Design review of a minibinder against elongation factor 1-beta

The target is elongation factor 1-beta from a Thermoprotei archaeon, possibly a single domain of the full protein. The binder is a helical design of 92 residues.

Target sequence: MSGGRVLVVVKVYPESPEVSIEDLIERIKSVLPQNISLEKSEIEEIGFGIKILRAYIVMPEEYEGGTSDIENKLLSTEGVSQIEIEYVTRLPS

Starting binder: SLFKKRMIKAFRFVMSIIKMRLENGIKFTKKDAKKLREILGISEKYLKRDPKNKKEAEKFFNKMYDLVDEVAEKNDLEAAEKSFEKIIKEIQ

This is the structural model for those sequences.
């Protein structure tokens, strides 16, 4: 039983059109700590024939470093050019 | 530096879109330029959250905004690539 949980929904932009969104999903899973999970993945079209990943990440409310740590981990992931936090919300228990 | 690396990655993403479309004979309009500027703006906003990087981010993002606008005006990939290389070199 963990305490409260937070949902972070983030748009993840690939480094180029050739980067596979499926590869990004796998890389993100590998950089997230064990107590943080990628619960859902959606593909969004942003124009120019470019696809981005909308990632639904669940983390403990008391996670040290908060969303800033997750942002840095995502931005350091191979194939990621930028991110955009769409929203952050506390999950019902 | 991590700031410079992240800035360059954002610029390369936009440049890859420009290269892909112009190589396939698809011209950029002013509306397309506005959309590319919006994409760049997402990264600029994030990078400016650290105040020590604000002025440097604004300087280079403005150069990329100018590049994007020039692309929509001239649709000249060779000129765009030359300007891009100059921007990247100046960052590094």
């Amino acid at each position: 039983m963990s305490g409260g949980r937070v949902l972070v929904v983030v748009k993840v932009y690939p480094e180029s059109p050739e980067v596979s969104i499926e590869d990004l999903i796998e890389r993100i899973k590998s950089v997230l700590p064990q107590n943080i999970s990628l619960e859902k993945s959606e593909i969004e079209e942003i124009g120019f024939g470019i696809k981005i990943l909308r990632a639904y990440i669940v983390m403990p409310e008391e996670y040290e470093g908060g969303t800033s740590d997750i942002e840095n981990k995502l931005l350091s992931t191979e194939g990621v050019s930028q991110i955009e936090i769409e929203y952050v919300t506390r999950l019902p228990s | 530096s991590l700031f410079k690396k992240r800035m360059i990655k954002a610029f390369r993403f936009v440049m890859s879109i420009i290269k892909m479309r112009l190589e396939n004979g698809i011209k950029f309009t002013k509306k397309d330029a506005k959309k590319l500027r919006e994409i760049l703006g997402i990264s600029e906003k994030y990078l400016k959250r650290d105040p020590k990087n604000k002025k440097e981010a604004e300087k280079f993002f403005n150069k990329m905004y100018d590049l994007v606008d020039e692309v929509a005006e001239k649709n000249d990939l060779e000129a765009a690539e030359k300007s891009f290389e100059k921007i990247i070199k100046e960052i590094q």

The site spans several target strands, their adjoining loops and a helix. The strands contribute Tyr13, Pro14, Ile50 and the stretch from Ser81 to Glu84, the loops present Glu15, Ser16, Pro17 and Phe48, and the helix supplies Glu71, Asn72 and Leu75. The binder meets this surface mainly with its first two helices.

All structures here are predicted, and every binding outcome is computed from them rather than measured. Each trial is compared with the parent sequence, meaning the best design up to that point.

The first trial tests A10S, and the predicted effect on binding is neutral. Ala10, in the binder's first helix, only grazes target Ser81 and Gln82, and serine does the same. The added hydroxyl finds no steady partner on the target, so either small side chain seems to serve. The parent sequence stays as it is.

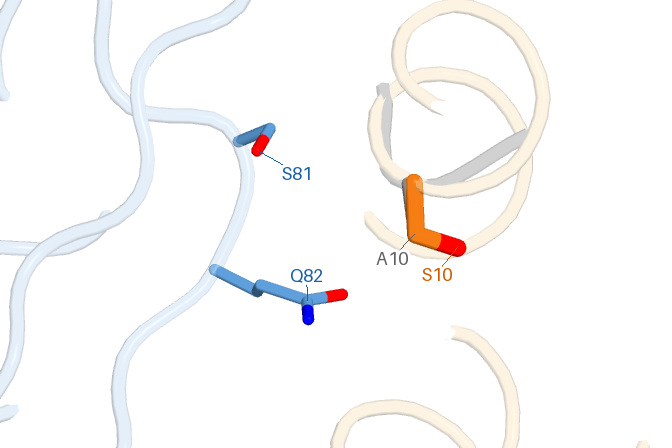
A10S is shown beside target Ser81 and Gln82, with the old side chain in gray, the new one in orange and the target residues in blue. Dashes in these pictures mark polar contacts in a single prediction; a bond that most other predictions lack is treated as absent in the text.

Trial 2, R6Y/R21K, also looks neutral for predicted binding. In the first helix, Arg6 hydrogen-bonds to target Asn72 and rests against Leu75. Tyrosine keeps the Leu75 contact and bonds to target Ser76 instead, while binder Lys9 gains a hydrogen bond to the Leu75 backbone. Lys21 lies against target Phe48 as the arginine did, although binder Phe28 loses touch with that ring. Gains and losses may cancel, and neither replacement is kept.

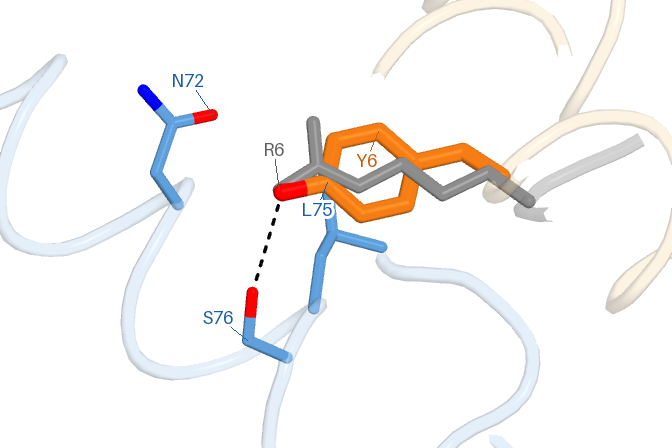
R6Y is shown with target Asn72, Leu75 and Ser76.

In trial 3, F13Q is predicted to leave the binder far inferior to the parent sequence. Phe13 extends from the first helix into a patch formed by target Tyr13, Pro14, Glu15, Ser16, Ile50 and Ser81. With glutamine there, the binder cannot be placed reliably on the target. A flexible, polar amide is probably a poor substitute for a flat, nonpolar ring in this spot, and Phe13 stays.

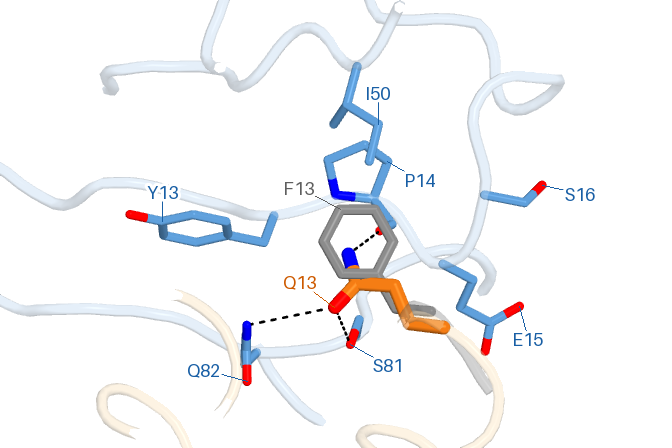
F13Q is shown with target Tyr13, Pro14, Glu15, Ser16, Ile50, Ser81 and Gln82.

With F13P/I42V, the fourth trial, the binder is expected to bind much less avidly. Proline reaches only Glu15 and Ser81 of the target patch that phenylalanine covered, and it lacks the backbone NH that a helix needs for regular hydrogen bonding. In the second helix, Ile42 lay against target Glu84, whereas valine meets target Tyr13. Given F13Q, the proline is the likelier cause, but this trial does not separate the two. The pair is dropped.

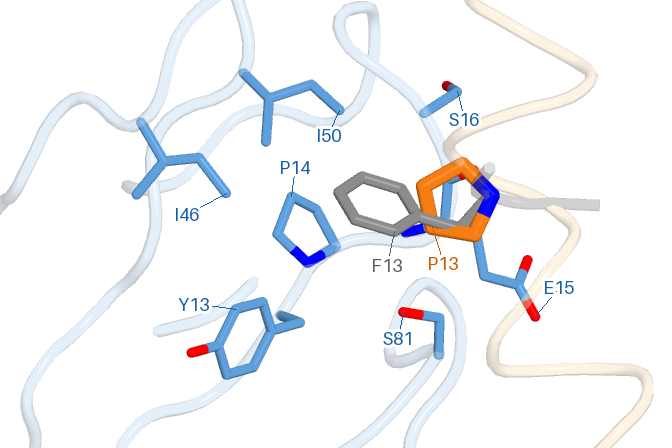
F13P is shown with target Tyr13, Pro14, Glu15, Ser16, Ile46, Ile50 and Ser81.

Trial 5 makes the replacement S16N, and predicted binding worsens. The binder's Ser16, in the first helix, sits against the target's own Ser16, while asparagine merely brushes that residue and Glu15. Binder Phe13 loses target Glu15, and binder Tyr46 leaves target Leu75 for Glu84 and a hydrogen bond to the Ile85 backbone. These changes on both helices suggest that the larger side chain shifts how the whole binder sits. Serine is retained.

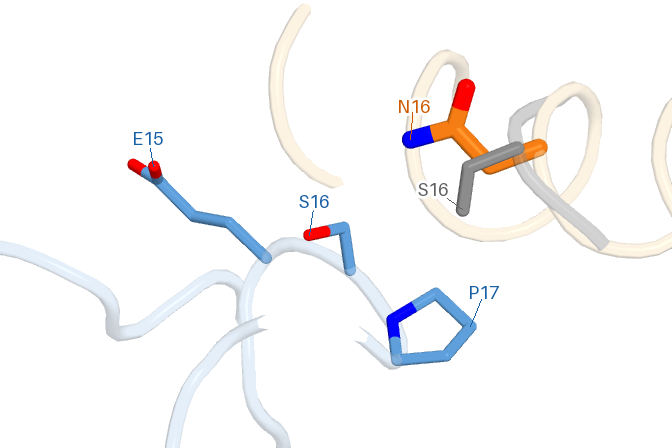
S16N is shown with target Glu15, Ser16 and Pro17.

For trial 6, S16N/I42T, the computed direction of binding is sharply downward. Asn16 makes no lasting contact with the target, and Thr42 touches target Glu84 as isoleucine did. The drop is larger than with S16N alone, which suggests that threonine adds a cost, at least in this combination. The contacts do not show why, though a hydroxyl may suit the position less well than a purely hydrocarbon side chain. Neither replacement is carried forward.

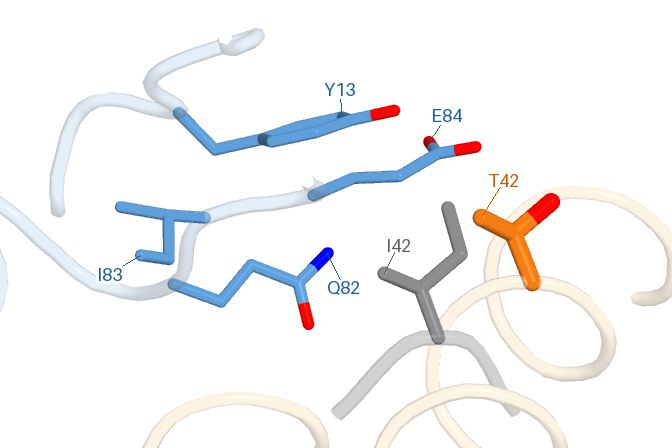
I42T is shown with target Tyr13, Gln82, Ile83 and Glu84.

Trial 7, F13W, appears to hurt modelled binding badly. The close fit of Phe13 between the target's loop and strands gives way to a complex with no dependable arrangement. Tryptophan is aromatic and largely nonpolar, so those properties alone are evidently not enough. Its double ring is probably too bulky for the space, and the parent sequence is unchanged.

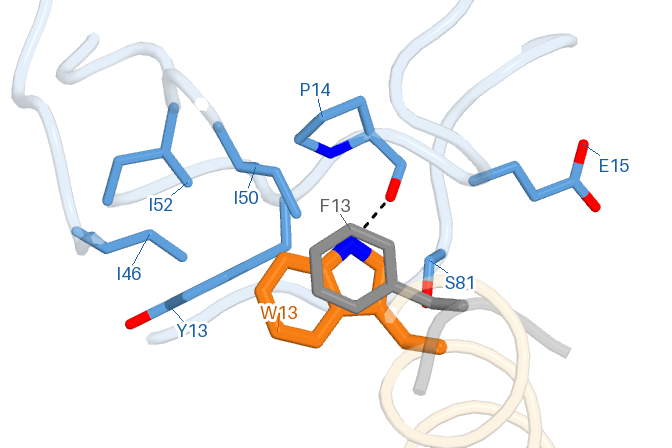
F13W is shown with target Tyr13, Pro14, Glu15, Ile46, Ile50, Ile52 and Ser81.

In trial 8, R49E presumably makes the binder inferior to the parent sequence in predicted binding. Arg49, in the second helix, forms a salt bridge with Glu71 on the target helix. Glutamate has no steady target contact, and binder Phe13 also loses target Tyr13. Reversing the charge removes an attraction and may add repulsion, which would explain the decline. Arginine stays.

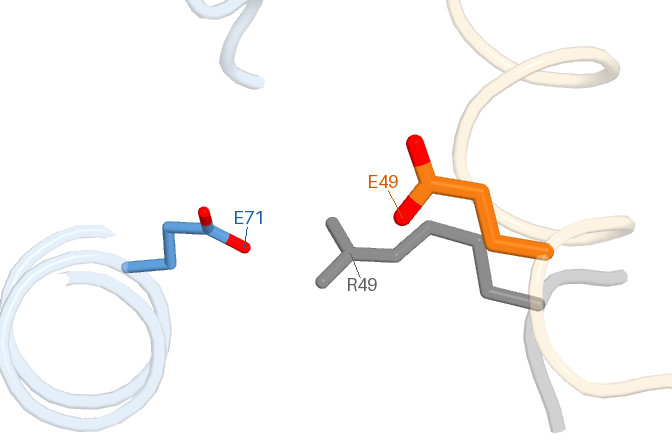
R49E is shown with target Glu71.

With S43D, the ninth trial, the binder is predicted to hold the target far less avidly. Ser43, in the second helix, lies against target Gln82, and so does aspartate. The only contact lost is between binder Phe13 and target Tyr13, which hardly explains so large a fall. One possibility is that a carboxylate is costly to confine against a strand that already carries the acidic Glu84. The replacement is discarded.

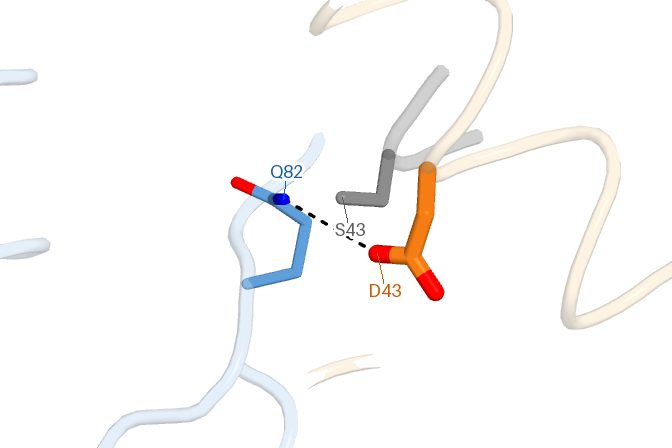
S43D is shown with target Gln82.

Trial 10 combines R6K/F13Y, and computed binding worsens greatly. No trustworthy complex emerges, so the contacts of Arg6 with the target helix and of Phe13 with its patch have no counterparts to compare. Lysine keeps the positive charge, while tyrosine adds a hydroxyl at the tip of the ring. Earlier trials make position 13 the stronger suspect, but neither replacement is isolated, and both are dropped.

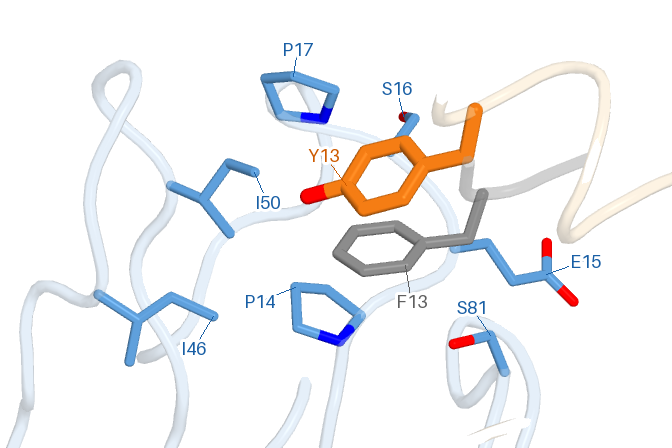
F13Y is shown with target Pro14, Glu15, Ser16, Pro17, Ile46, Ile50 and Ser81.

For trial 11, R21I, predicted binding moves downward. Isoleucine touches target Phe48 as Arg21 did, and binder Met20 gains contacts with target Phe48 and Ile50. Binder Phe28 loses Phe48, but that also happens in the neutral R6Y/R21K trial, so it is an incomplete explanation. Arginine and lysine both offer a long, positively charged side chain, which may suit this aromatic ring better than a short, branched one. Arg21 is retained.

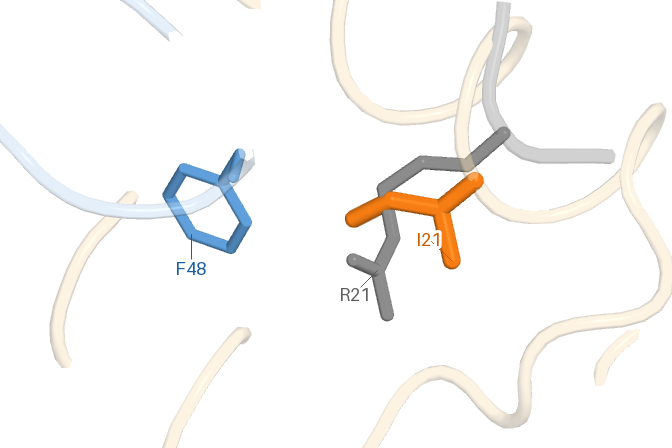
R21I is shown with target Phe48.

Trial 12, F13Y/S16Y, seems very damaging to predicted binding. Phe13 and Ser16 of the binder both lie against the target loop that holds Ser16, and with tyrosines in their place the docking becomes uncertain. Crowding is a plausible reason, since both side chains grow. Both trials containing F13Y fare poorly, although it is never tested alone. The parent sequence stands.

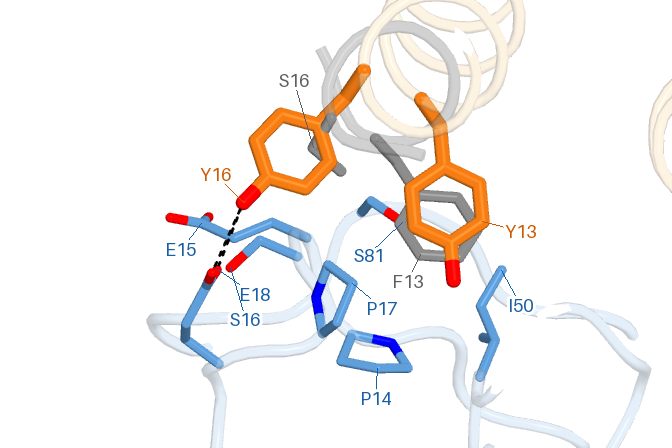
F13Y/S16Y is shown with target Pro14, Glu15, Ser16, Pro17, Glu18, Ile50 and Ser81.

In trial 13, F60Y is predicted to make the binder superior to the parent sequence. Position 60 lies in the third helix, and neither phenylalanine nor tyrosine there makes a steady contact with the target. The contacts therefore do not explain the gain, though the hydroxyl might help settle the binder's own helices. F60Y becomes part of the parent sequence.

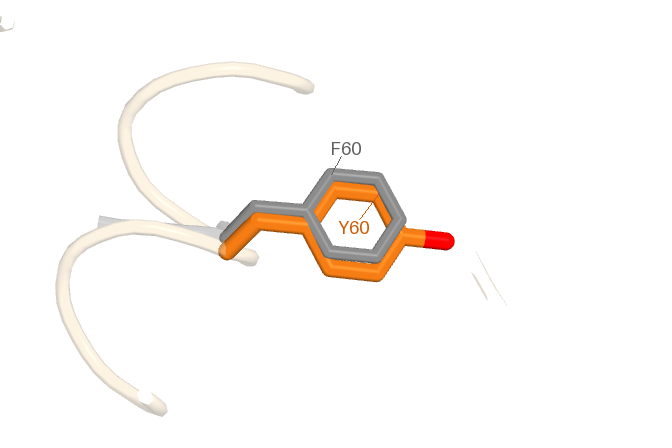
F60Y is shown with no target residue near enough to draw.

With L36F, the fourteenth trial, expected binding is much less avid. Leu36, in the second helix, is among the side chains surrounding target Phe48. Phenylalanine still touches that ring, but binder Phe28 loses it. Binder Ser16 also parts from target Ser16, and binder Tyr46 loses a hydrogen bond it makes to target Glu71 in the current parent sequence. The extra bulk probably pushes the binder out of position, and leucine is kept.

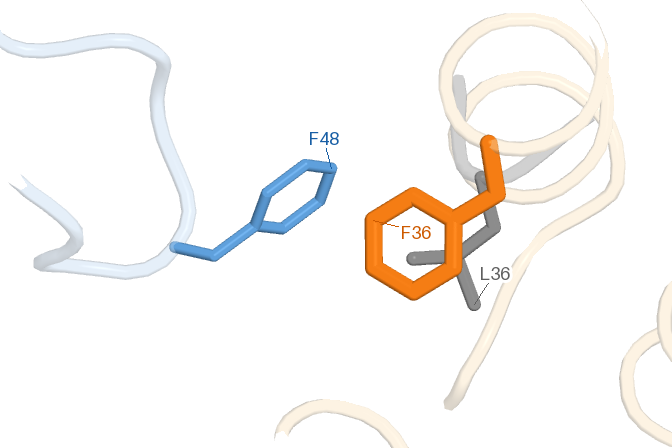
L36F is shown with target Phe48.

Trial 15 pairs V14I/I42V, and predicted binding improves. Position 14, in the first helix, has no steady target contact before or after. In the current parent sequence Ile42 touches target Tyr13 and Glu84, and valine keeps both, while binder Ile39 gains a contact with target Ile46. The smaller side chain may let the second helix settle closer, or Ile14 may improve internal packing, but the credit cannot be divided. Both replacements are carried forward.

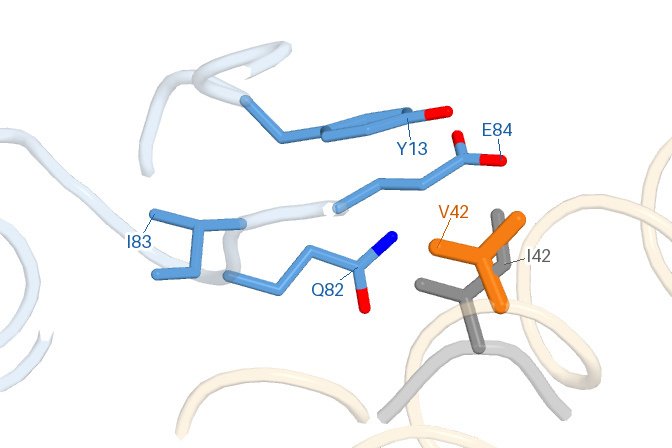
I42V is shown with target Tyr13, Gln82, Ile83 and Glu84.

For trial 16, F13L, the predicted direction of binding is steeply downward. Leucine keeps target Glu15 and Ser16 but loses Tyr13, Pro14, Ile50 and Ser81. Binder Lys9 picks up Ser81, while binder Tyr46 loses its packing against target Glu71. Leucine is nonpolar and favors helices, so the likely shortfall is that it lacks the reach and flat face of phenylalanine. Phe13 stays.

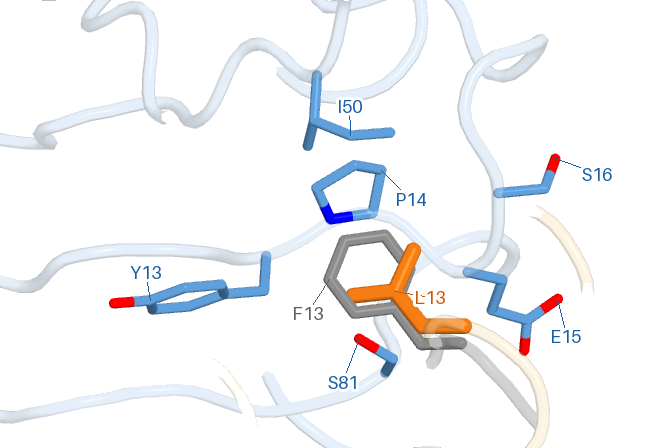
F13L is shown with target Tyr13, Pro14, Glu15, Ser16, Ile50 and Ser81.

The best design overall carries V14I/I42V/F60Y. Its predicted binding is far better than that of the starting binder, and its interface is modelled with confidence.

Final binder: SLFKKRMIKAFRFIMSIIKMRLENGIKFTKKDAKKLREILGVSEKYLKRDPKNKKEAEKYFNKMYDLVDEVAEKNDLEAAEKSFEKIIKEIQ

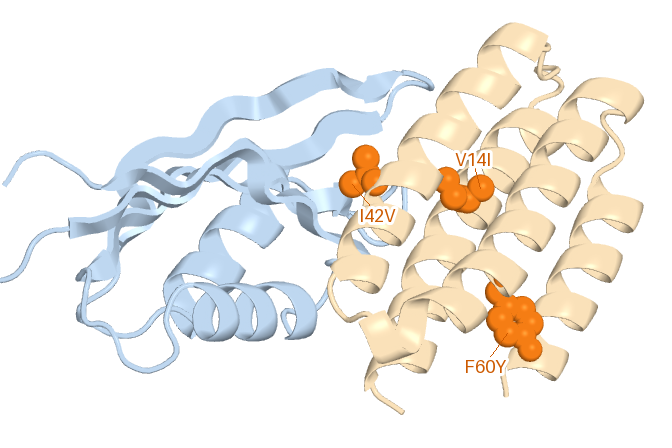
The whole final complex is shown with the target in pale blue, the binder in pale orange and the side chains that differ from the start as orange spheres.

For this target, the predictions most strongly favor phenylalanine at binder position 13, filling the patch around target Tyr13, Pro14 and Ile50. Every variant with a smaller, larger or more polar residue there fares far worse. Target Phe48 is a second focus, surrounded by binder Ile17, Arg21, Phe28, Asp32, Lys35, Leu36 and Ile39. Here the predictions favor leucine over phenylalanine at 36, and a long, basic side chain over isoleucine at 21.

Along the target strand, the favored arrangement has a binder Ile39 backbone hydrogen bond to Gln82, a small, uncharged Ser43 bonding to the same residue, and a compact nonpolar side chain at 42. At the target helix it has binder Arg49 and Tyr46 engaging Glu71, with Tyr46 and Arg6 resting on Leu75. Binder Lys9 adds a salt bridge to target Glu15, and serine is preferred at binder position 16.

The predictions argue against acidic residues at binder positions 43 and 49, and against extra bulk at 13, 16 and 36. Positions 6 and 10 appear more forgiving. Both improving trials involve conservative replacements and include a position with no steady target contact, so modest changes within the binder's own fold also deserve attention.